The target is a phage protein from Tegunavirus, possibly just one domain of it: MKFRIGHTVEVVGSHNPNSGKTGVIISLPGVLPEPFNKTHAIVSINDYQYSVKLTDLKRVRIEPAFAVQDEVVVNTYTHPMNGATGVVVQKWHSGGRSQYLVVDGNYGIFNEDELSSK

The binder we start from is a nanobody: EVQLVESGGGLVQPGGSLRLSCTTSTSIFRFVAMGWYRQAPGKQRELVASILSLGETAYADSMKGRFTISRDNARNTVFLEMNNLTTEDTAVYYCNARRVAGSGTGVDYWGQGTQVTVSS

This is the structural model for those sequences.
């Protein structure tokens, strides 16, 4: 599995105090002094930077909760479509999150946590 | 502004010991790595020891068994214990702290250096 800057990862090493936490890769191996420069990435967790062995990282696989053609309810109080039922017409992954284009006569782009199943 | 303040250098006889200290002006948790480097006259600066944010350590091969790096997170301080010193350990010792900038590149902070002289 190859890691890239911007990937969401979970720390999984049992010896690591951050085990079980998720963060974002902000640097690939090469930024640390030897010998760590070949084995450790830098992961941002809650705005702190941590040096983590690649072997102690797992990609967080983002499984979209919704598929194209699903009917969803918009739960975003600040959006005009709040409370509306719409249909997912496109989905993509951006910024570590699934996003959805939802249409109900109007349209909007929503994060996964702004939608629920009909 | 990040500042690193080194102390503990000086003159010591061969076979002696010294403990270097480096205190940061900010939380030590801002750095992904800290370490000690040294530069002898006419030589390139070389890594002596490094310690990562979660406590993993590494040493240059020539220092193994004689030098110990450690950190006191509550005091924002990194130490270098140097034992069994020889005249070849004479150098200016520099504290280093590294963080990652928003671009993903390393940003180094250096202390002013502390002189260690091993002489009879």
């Amino acid at each position: 599995m190859k890691f890239r800057i911007g990937h969401t990862v979970e720390v999984v090493g049992s010896h690591n105090p951050n085990s079980g936490k998720t963060g974002v890769i902000i640097s690939l191996p090469g930024v640390l002094p030897e010998p760590f420069n070949k084995t450790h990435a830098i992961v941002s967790i809650n705005d702190y930077q941590y040096s983590v062995k690649l072997t102690d990282l797992k990609r967080v696989r983002i499984e979209p909760a919704f598929a194209v053609q699903d009917e969803v309810v918009v739960n975003t109080y600040t959006h005009p479509m709040n409370g509306a039922t719409g249909v997912v017409v496109q989905k993509w992954h951006s910024g570590g999150r699934s996003q959805y284009l939802v249409v109900d006569g109007n349209y909007g782009i929503f994060n996964e946590d702004e939608l629920s199943s009909k | 502004e990040v500042q690193l303040v080194e102390s503990g250098g000086g003159l010591v006889q061969p076979g002696g010991s010294l403990r270097l200290s480096c205190t940061t002006s900010t939380s030590i948790f801002r750095f992904v790595a800290m370490g000690w480097y040294r530069q002898a006259p006419g030589k390139q600066r070389e890594l002596v020891a490094s310690i990562l944010s979660l406590g993993e350590t590494a040493y240059a091969d020539s220092m193994k068994g004689r030098f110990t790096i450690s950190r006191d997170n509550a005091r924002n301080t990194v130490f270098l214990e140097m034992n069994n010193l020889t005249t070849e350990d004479t150098a200016v010792y520099y504290c280093n702290a590294r963080r990652v900038a928003g671009s993903g590149t390393g940003v180094d902070y250096w202390g002013q250096g502390t002189q260690v002289t091993v002489s009879s």

Our site combines the target's strand residues I26, S27, I42 and Y48 to S51 with two loop stretches, N16 to N18 and V31 to F36. Numbering runs sequentially along each chain, without an antibody scheme. Every structure and binding effect here is computed, not measured. Each variant is built on the best design so far, which we call the template.

## Variant 1

We begin with L52A+S53R in the binder's CDR2. The starting design has no reliable placement on the target, so the old contacts are unknown. Predicted affinity is lower. The variant cannot be placed either, leaving no structural explanation.

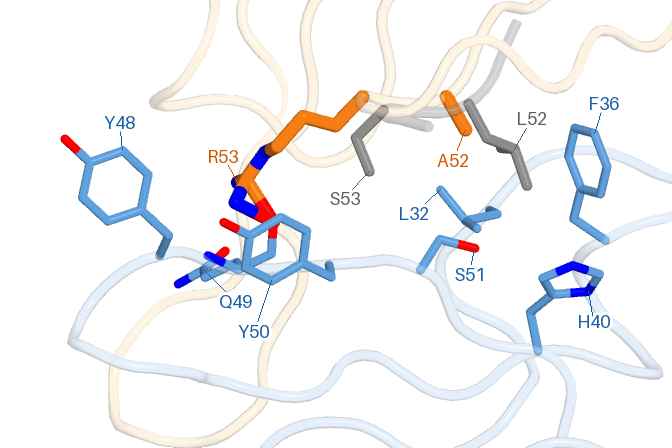
L52A+S53R, with old side chains in gray, new ones in orange, and target residues including L32, F36 and Y50 in blue. Throughout, dashed lines are the polar contacts of just the one model drawn; the discussion ignores those that don't recur across predictions.

## Variant 2

Next comes L52I+L54A, again with no old contacts to consult. Predicted affinity is about the same. A pose does emerge, with I52 against the target's L32, F36, H40 and S51, and a backbone hydrogen bond from A54 to S51. Even so, the starting design remains our template.

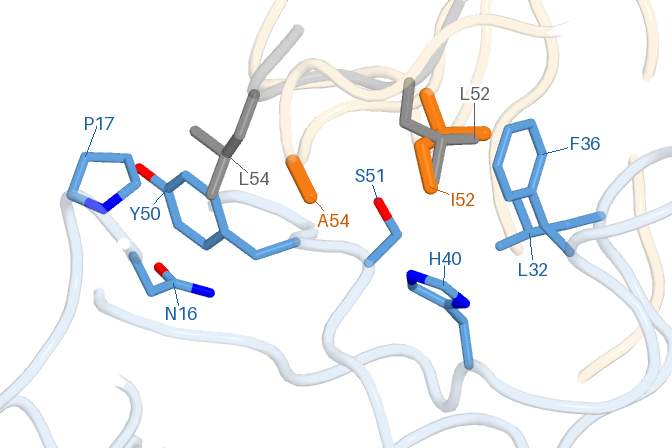
L52I+L54A near target residues L32, F36, H40 and S51.

## Variant 3

F29R+G106A changes CDR1 and CDR3 of that still unplaced nanobody. Predicted affinity is higher, and this becomes the template. In a now well-defined pose, R29 lies against the target's Y48 and A106 grazes its V31. Arginine can stack on an aromatic ring while keeping its charge hydrated, which may help, but we cannot separate the two swaps.

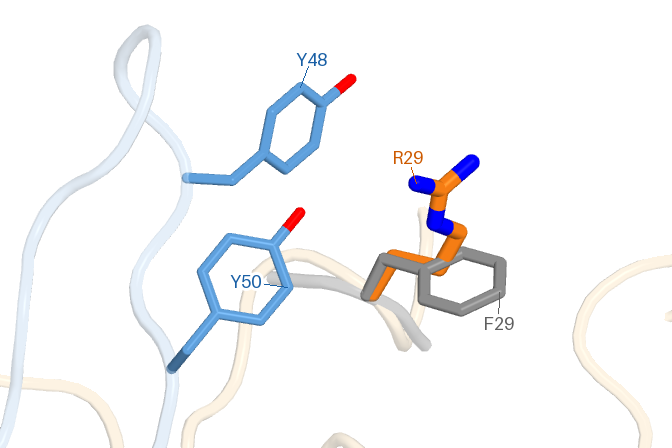
F29R beside the target's Y48 and Y50.

## Variant 4

Now consider L52Y+V100L. L52 contacts the target's L32, F36, H40 and S51; V100 rests on its I26, S27 and I42 and makes a backbone hydrogen bond to Q49.

The pair gives lower predicted affinity. Y52 meets the target's L32 and P33, L100 loses S27, and the pose shifts. The binder's R29 and R30 gain contacts, including a salt bridge from R30 to target D47, but its V32 lets go of L32, Q49 and S51. Perhaps the larger side chains unseat the binder.

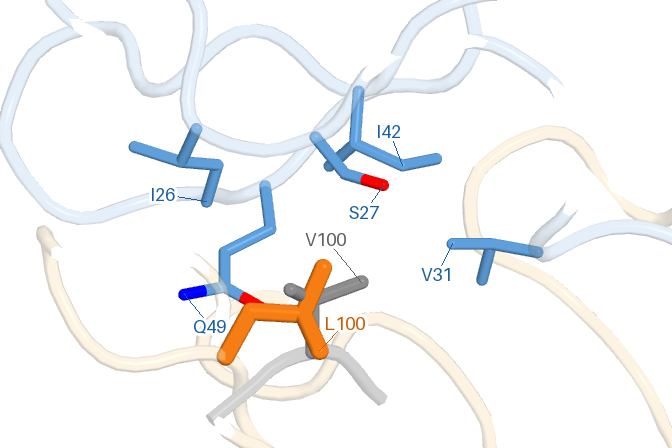
V100L among target residues I26, S27, I42 and Q49.

## Variant 5

In A33L+E56L, the old alanine skims the target's L32 and P33, while the glutamate leans on F36 and hydrogen-bonds to H40. Predicted affinity comes out lower, with no dependable pose. Leucine cannot make that hydrogen bond, though either swap could be responsible.

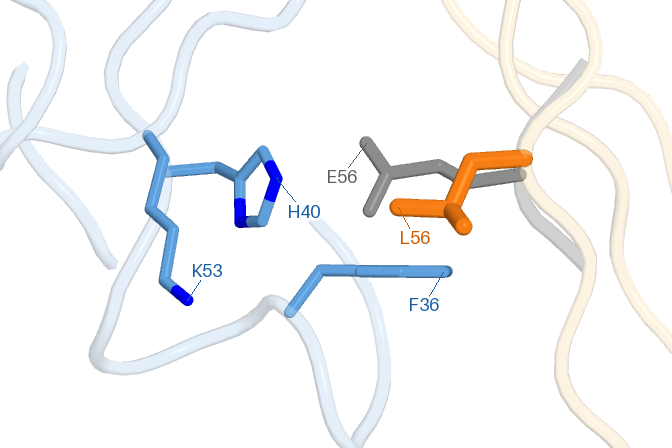
E56L with the target's F36, H40 and K53.

## Variant 6

S50L+E56I replaces the same glutamate, along with a serine resting on the target's P33. Here predicted affinity is far lower. The binder has no clear placement, so crowding at position 50 and the loss of a polar group at 56 are only possibilities.

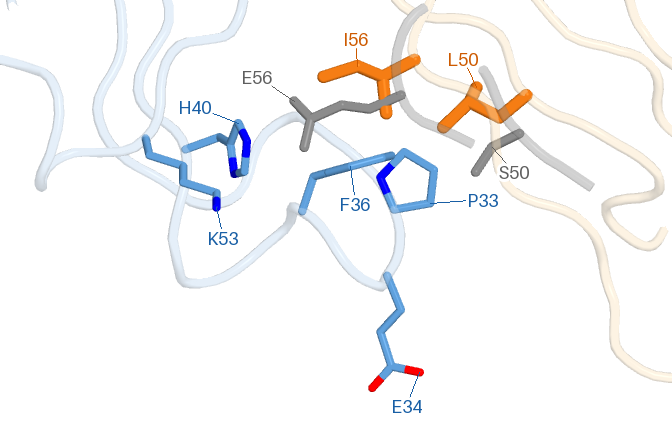
S50L+E56I near target residues P33, F36 and H40.

## Variant 7

Over in CDR3, we have R98K+V100I. R98 hydrogen-bonds to the backbone of target V31, and V100 sits on the I26, S27 and I42 patch.

We get higher predicted affinity and carry both swaps forward. K98 keeps the hydrogen bond and, like the binder's A106, now packs against V31. I100 keeps valine's contacts and adds packing on target Q49. A slightly fuller fit with the same hydrogen bonds probably explains the gain.

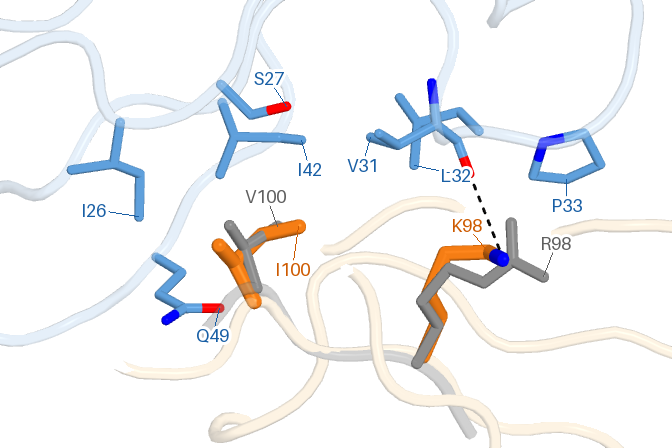
R98K+V100I with the target's I26, V31, I42 and Q49.

## Variant 8

R29F+E56L removes two charges: R29, now only brushing target Y48, and E56, which contacts F36 and H40. The result is much lower predicted affinity. F29 also just brushes Y48, while L56 keeps F36 but loses the hydrogen bond to H40. We seem to give up polar groups for no extra packing.

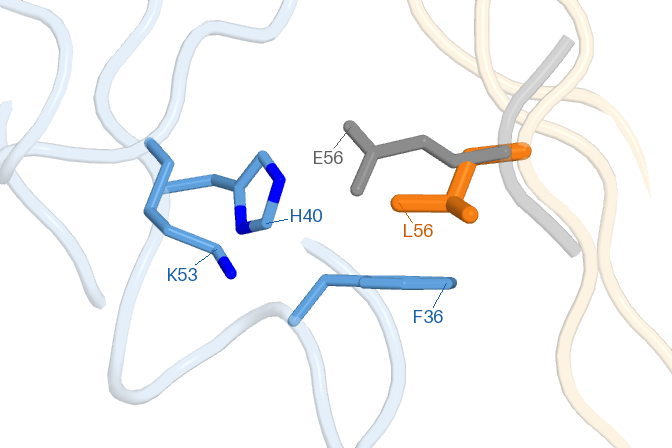
E56L beside target residues F36 and H40.

## Variant 9

L52Y+A58M enlarges two CDR2 residues. L52 touches the target's L32, F36, H40 and S51, and A58 touches P35 and F36. Predicted affinity is far lower, and the pose becomes uncertain. Both variants with Y52 fare poorly, suggesting limited room there, although each carries a second swap.

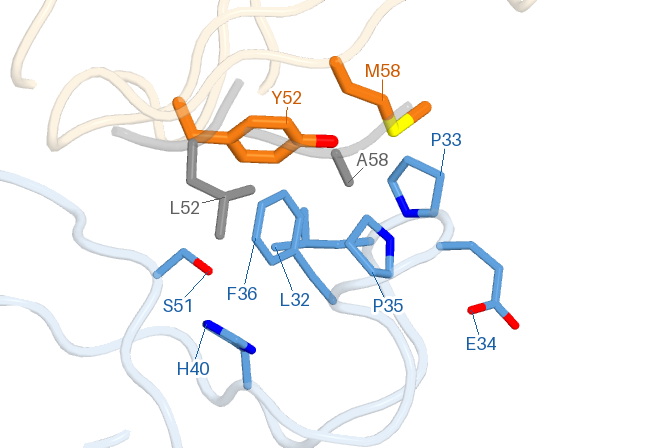
L52Y+A58M along the target's loop from L32 to F36.

## Variant 10

Take three swaps together, R30K+A33I+L52T. R30 grazes target Q49, A33 grazes L32 and P33, and L52 has the four partners we just saw.

Predicted affinity is higher, so all three enter the template. K30 meets target Y48, I33 covers L32, P33 and F36, and T52 keeps only F36. The binder's V32 trades its backbone hydrogen bond to target S51 for packing on Y50 and S51. Its S53 moves a hydrogen bond from S51 to Q49, and its S50 eases off P33. Shifting bulk from position 52 to 33 may suit this nonpolar loop, but no single swap can claim the credit.

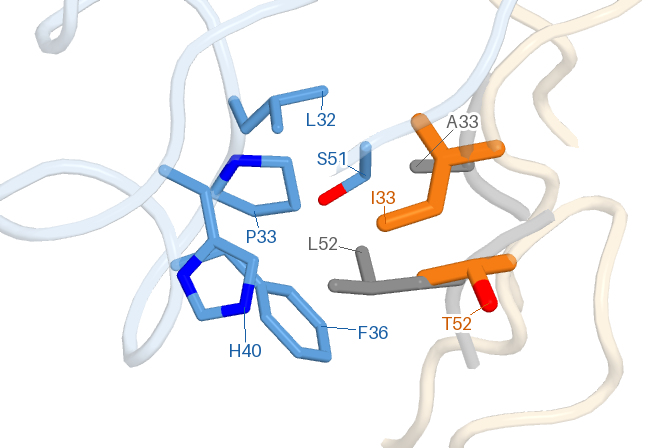
A33I+L52T with target residues L32, P33 and F36.

## Variant 11

T52S+T57I alters one threonine touching target F36 and another with no steady contact. Predicted affinity is essentially unchanged, and the template stays. S52 grazes target S51, I57 grazes F36, and the binder's E56 gains a hydrogen bond to H40. Extensive packing at 52 appears dispensable here.

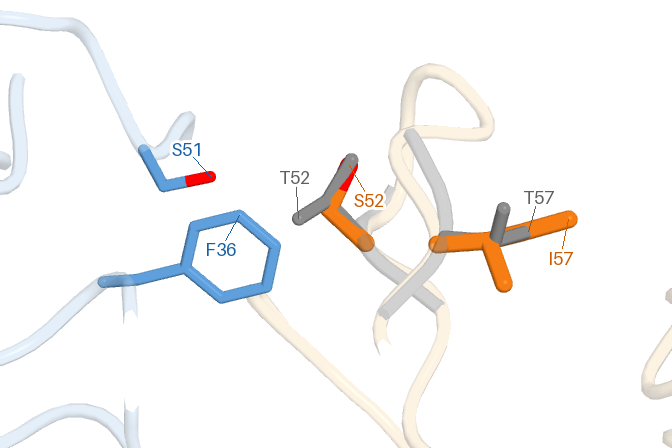
T52S+T57I near the target's F36 and S51.

## Variant 12

S53I replaces a serine that hydrogen-bonds to the backbone of target Q49. This swap alone gives higher predicted affinity, and we keep it. I53 lies against the target's Y48 and Y50, while the binder's E56 slips off F36. Covering two aromatic rings with a nonpolar side chain apparently outweighs the lost hydrogen bond.

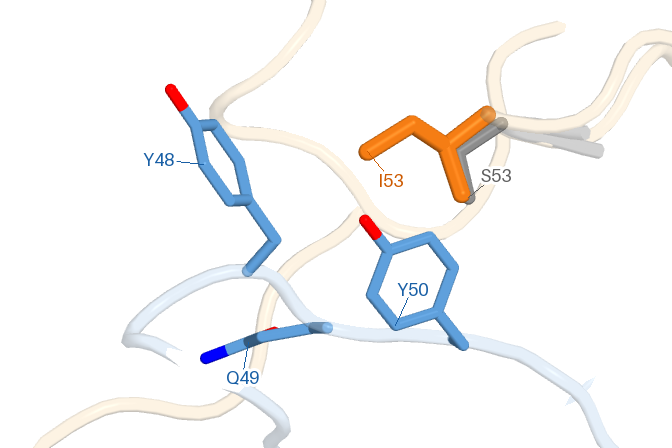
S53I beside target residues Y48, Q49 and Y50.

## Variant 13

We turn to S50G+L54Y+K98R. S50 lightly touches the target's P33 and F36, L54 rests on P17 and Y50, and K98 on V31.

Predicted affinity is much lower. Y54 adds hydrogen bonds to the target's N16 and N18, and R98 bonds to the V31 backbone. But G50 has no steady contact, and the binder's A58 loses P35. Glycine may loosen the support for CDR2, though the contacts do not clearly explain so large a drop.

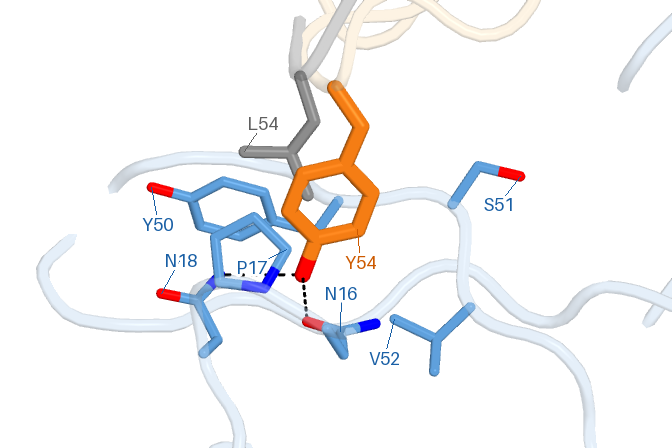
L54Y with the target's N16, P17, N18 and Y50.

## Variant 14

What about V32W+I100M? V32 nestles among the target's L32, I42, Q49, Y50 and S51, while I100 covers I26, S27 and I42 and bonds to Q49. Predicted affinity is far lower, with no trustworthy pose. Tryptophan is plausibly too big for valine's space, and flexible methionine may contribute.

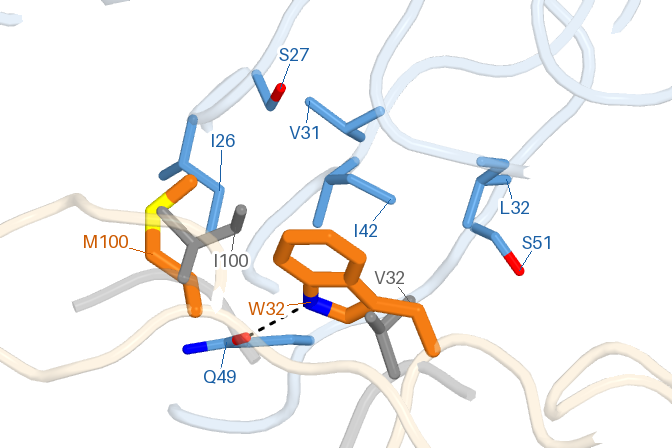
V32W+I100M among target residues I26, L32, I42 and Q49.

## Variant 15

I53Q+I100Y replaces the isoleucine on the target's Y48 and Y50 and the one on its I26 patch. The variant has much lower predicted affinity. Q53 retains only Y50. Y100 keeps I42 and the bond to Q49, but leaves I26 and S27 for V31 and L32, hydrogen-bonding to the V31 backbone. The new contacts seem a poor exchange for the isoleucines' fit.

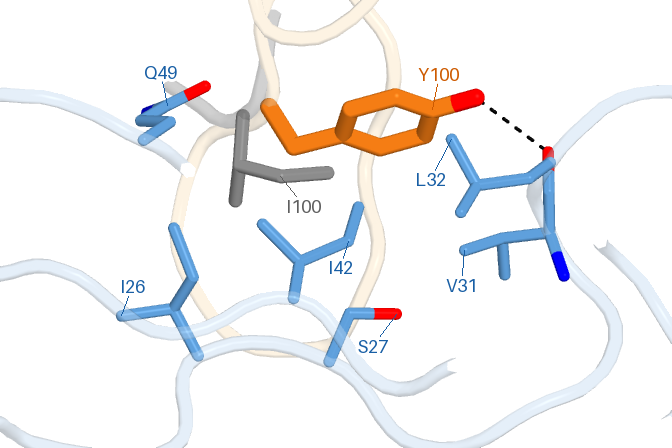
I100Y with the target's I26, V31, L32 and I42.

## Variant 16

R29F+T52L+I53S restores three starting residues. In the template, R29 touches target Y48, T52 touches F36, and I53 spans Y48 and Y50.

Predicted affinity ends up far lower. F29 still meets Y48 and L52 adds H40 and S51, but S53 makes only glancing contacts. The binder's V32 regains its bond to target S51 while losing packing on L32, Y50 and S51. Removing I53 probably accounts for part of the drop, given its effect alone.

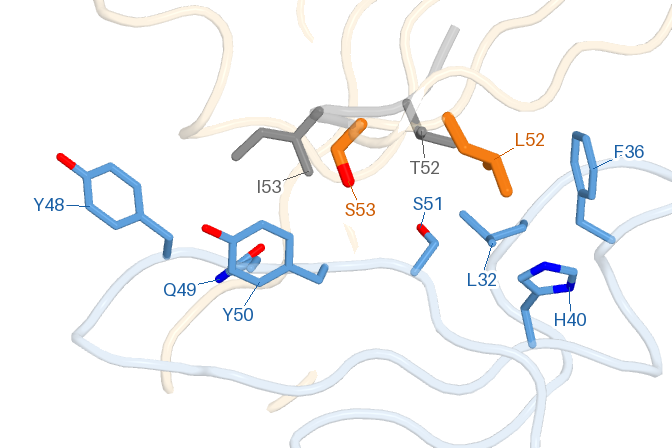
T52L+I53S near target residues F36, Y48, Y50 and S51.

## Variant 17

S50W+I53W puts tryptophans where serine skims the target's P33 and F36 and isoleucine spans its two tyrosines. We find much lower predicted affinity. W50 packs against P33 and F36, but W53 reaches only Y50. The binder's V32 and K98 also lose target L32 and V31, respectively, so the big rings may prop the surfaces apart.

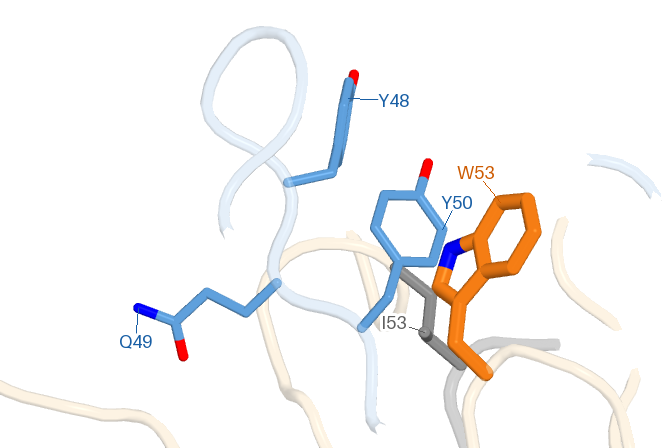
I53W beside the target's Y48, Q49 and Y50.

## Variant 18

K98V+R99F removes two CDR3 charges, a lysine lying on target V31 and an arginine just reaching Q49. Predicted affinity is lower. F99 and I100 now pack against Q49, but V98 merely grazes L32. The binder's I33, A58 and I100 lose target L32, F36 and S27, respectively, suggesting that a local gain disturbs the wider fit.

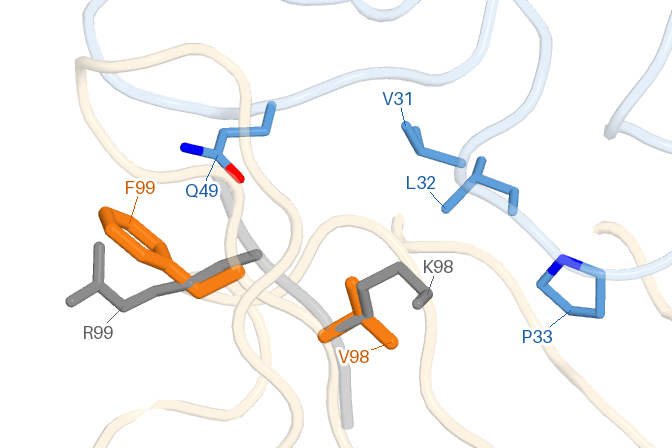
K98V+R99F with target residues V31, L32 and Q49.

## Variant 19

V32R+R99I changes that same arginine by target Q49, plus the valine seated between L32, I42 and the Q49 to S51 strand. Predicted affinity is far lower, and no reliable pose emerges. Burying a long, charged side chain in valine's place is a likely cause, though R99I may share the blame.

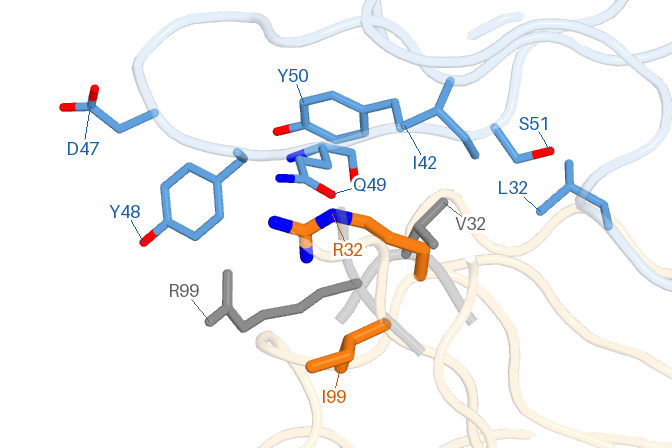
V32R+R99I among the target's L32, I42, Q49 and Y50.

## What this target wants

The best design overall is variant 12, carrying F29R+R30K+A33I+L52T+S53I+R98K+V100I+G106A. Its predicted affinity is far higher than the starting design's, and its interface is modelled with confidence.

Here is its sequence: EVQLVESGGGLVQPGGSLRLSCTTSTSIRKFVIMGWYRQAPGKQRELVASITILGETAYADSMKGRFTISRDNARNTVFLEMNNLTTEDTAVYYCNAKRIAGSGTAVDYWGQGTQVTVSS

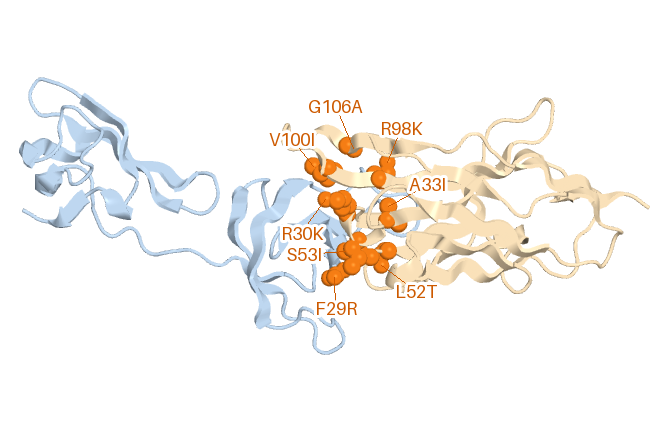
The final complex, with the target in pale blue, the binder in pale orange and the changed side chains as orange spheres.

The predictions favor a core of medium-sized aliphatic side chains. The binder's V32 sits between the target's L32, I42 and Q49 to S51. I33 covers the target's L32, P33 and F36; I53 spans its Y48 and Y50; and L54 meets its P17 and Y50. I100 rests on the target's I26, S27 and I42, with a backbone hydrogen bond to Q49.

Around that core, they favor small binder residues facing the target's P33 to F36 loop: serine at 50, threonine or serine at 52, and alanine at 58. They also favor long, charged side chains at R29, on target Y48, and K98, on target V31.

They disfavor bulk or charge at binder position 32, aromatic rings at 50, 52, 53, 54 and 100, and nonpolar replacements for E56. Those warnings all come from combined swaps, since only S53I is tested alone. Overall, predicted affinity here seems to depend more on keeping the nonpolar core seated than on adding hydrogen bonds or larger side chains.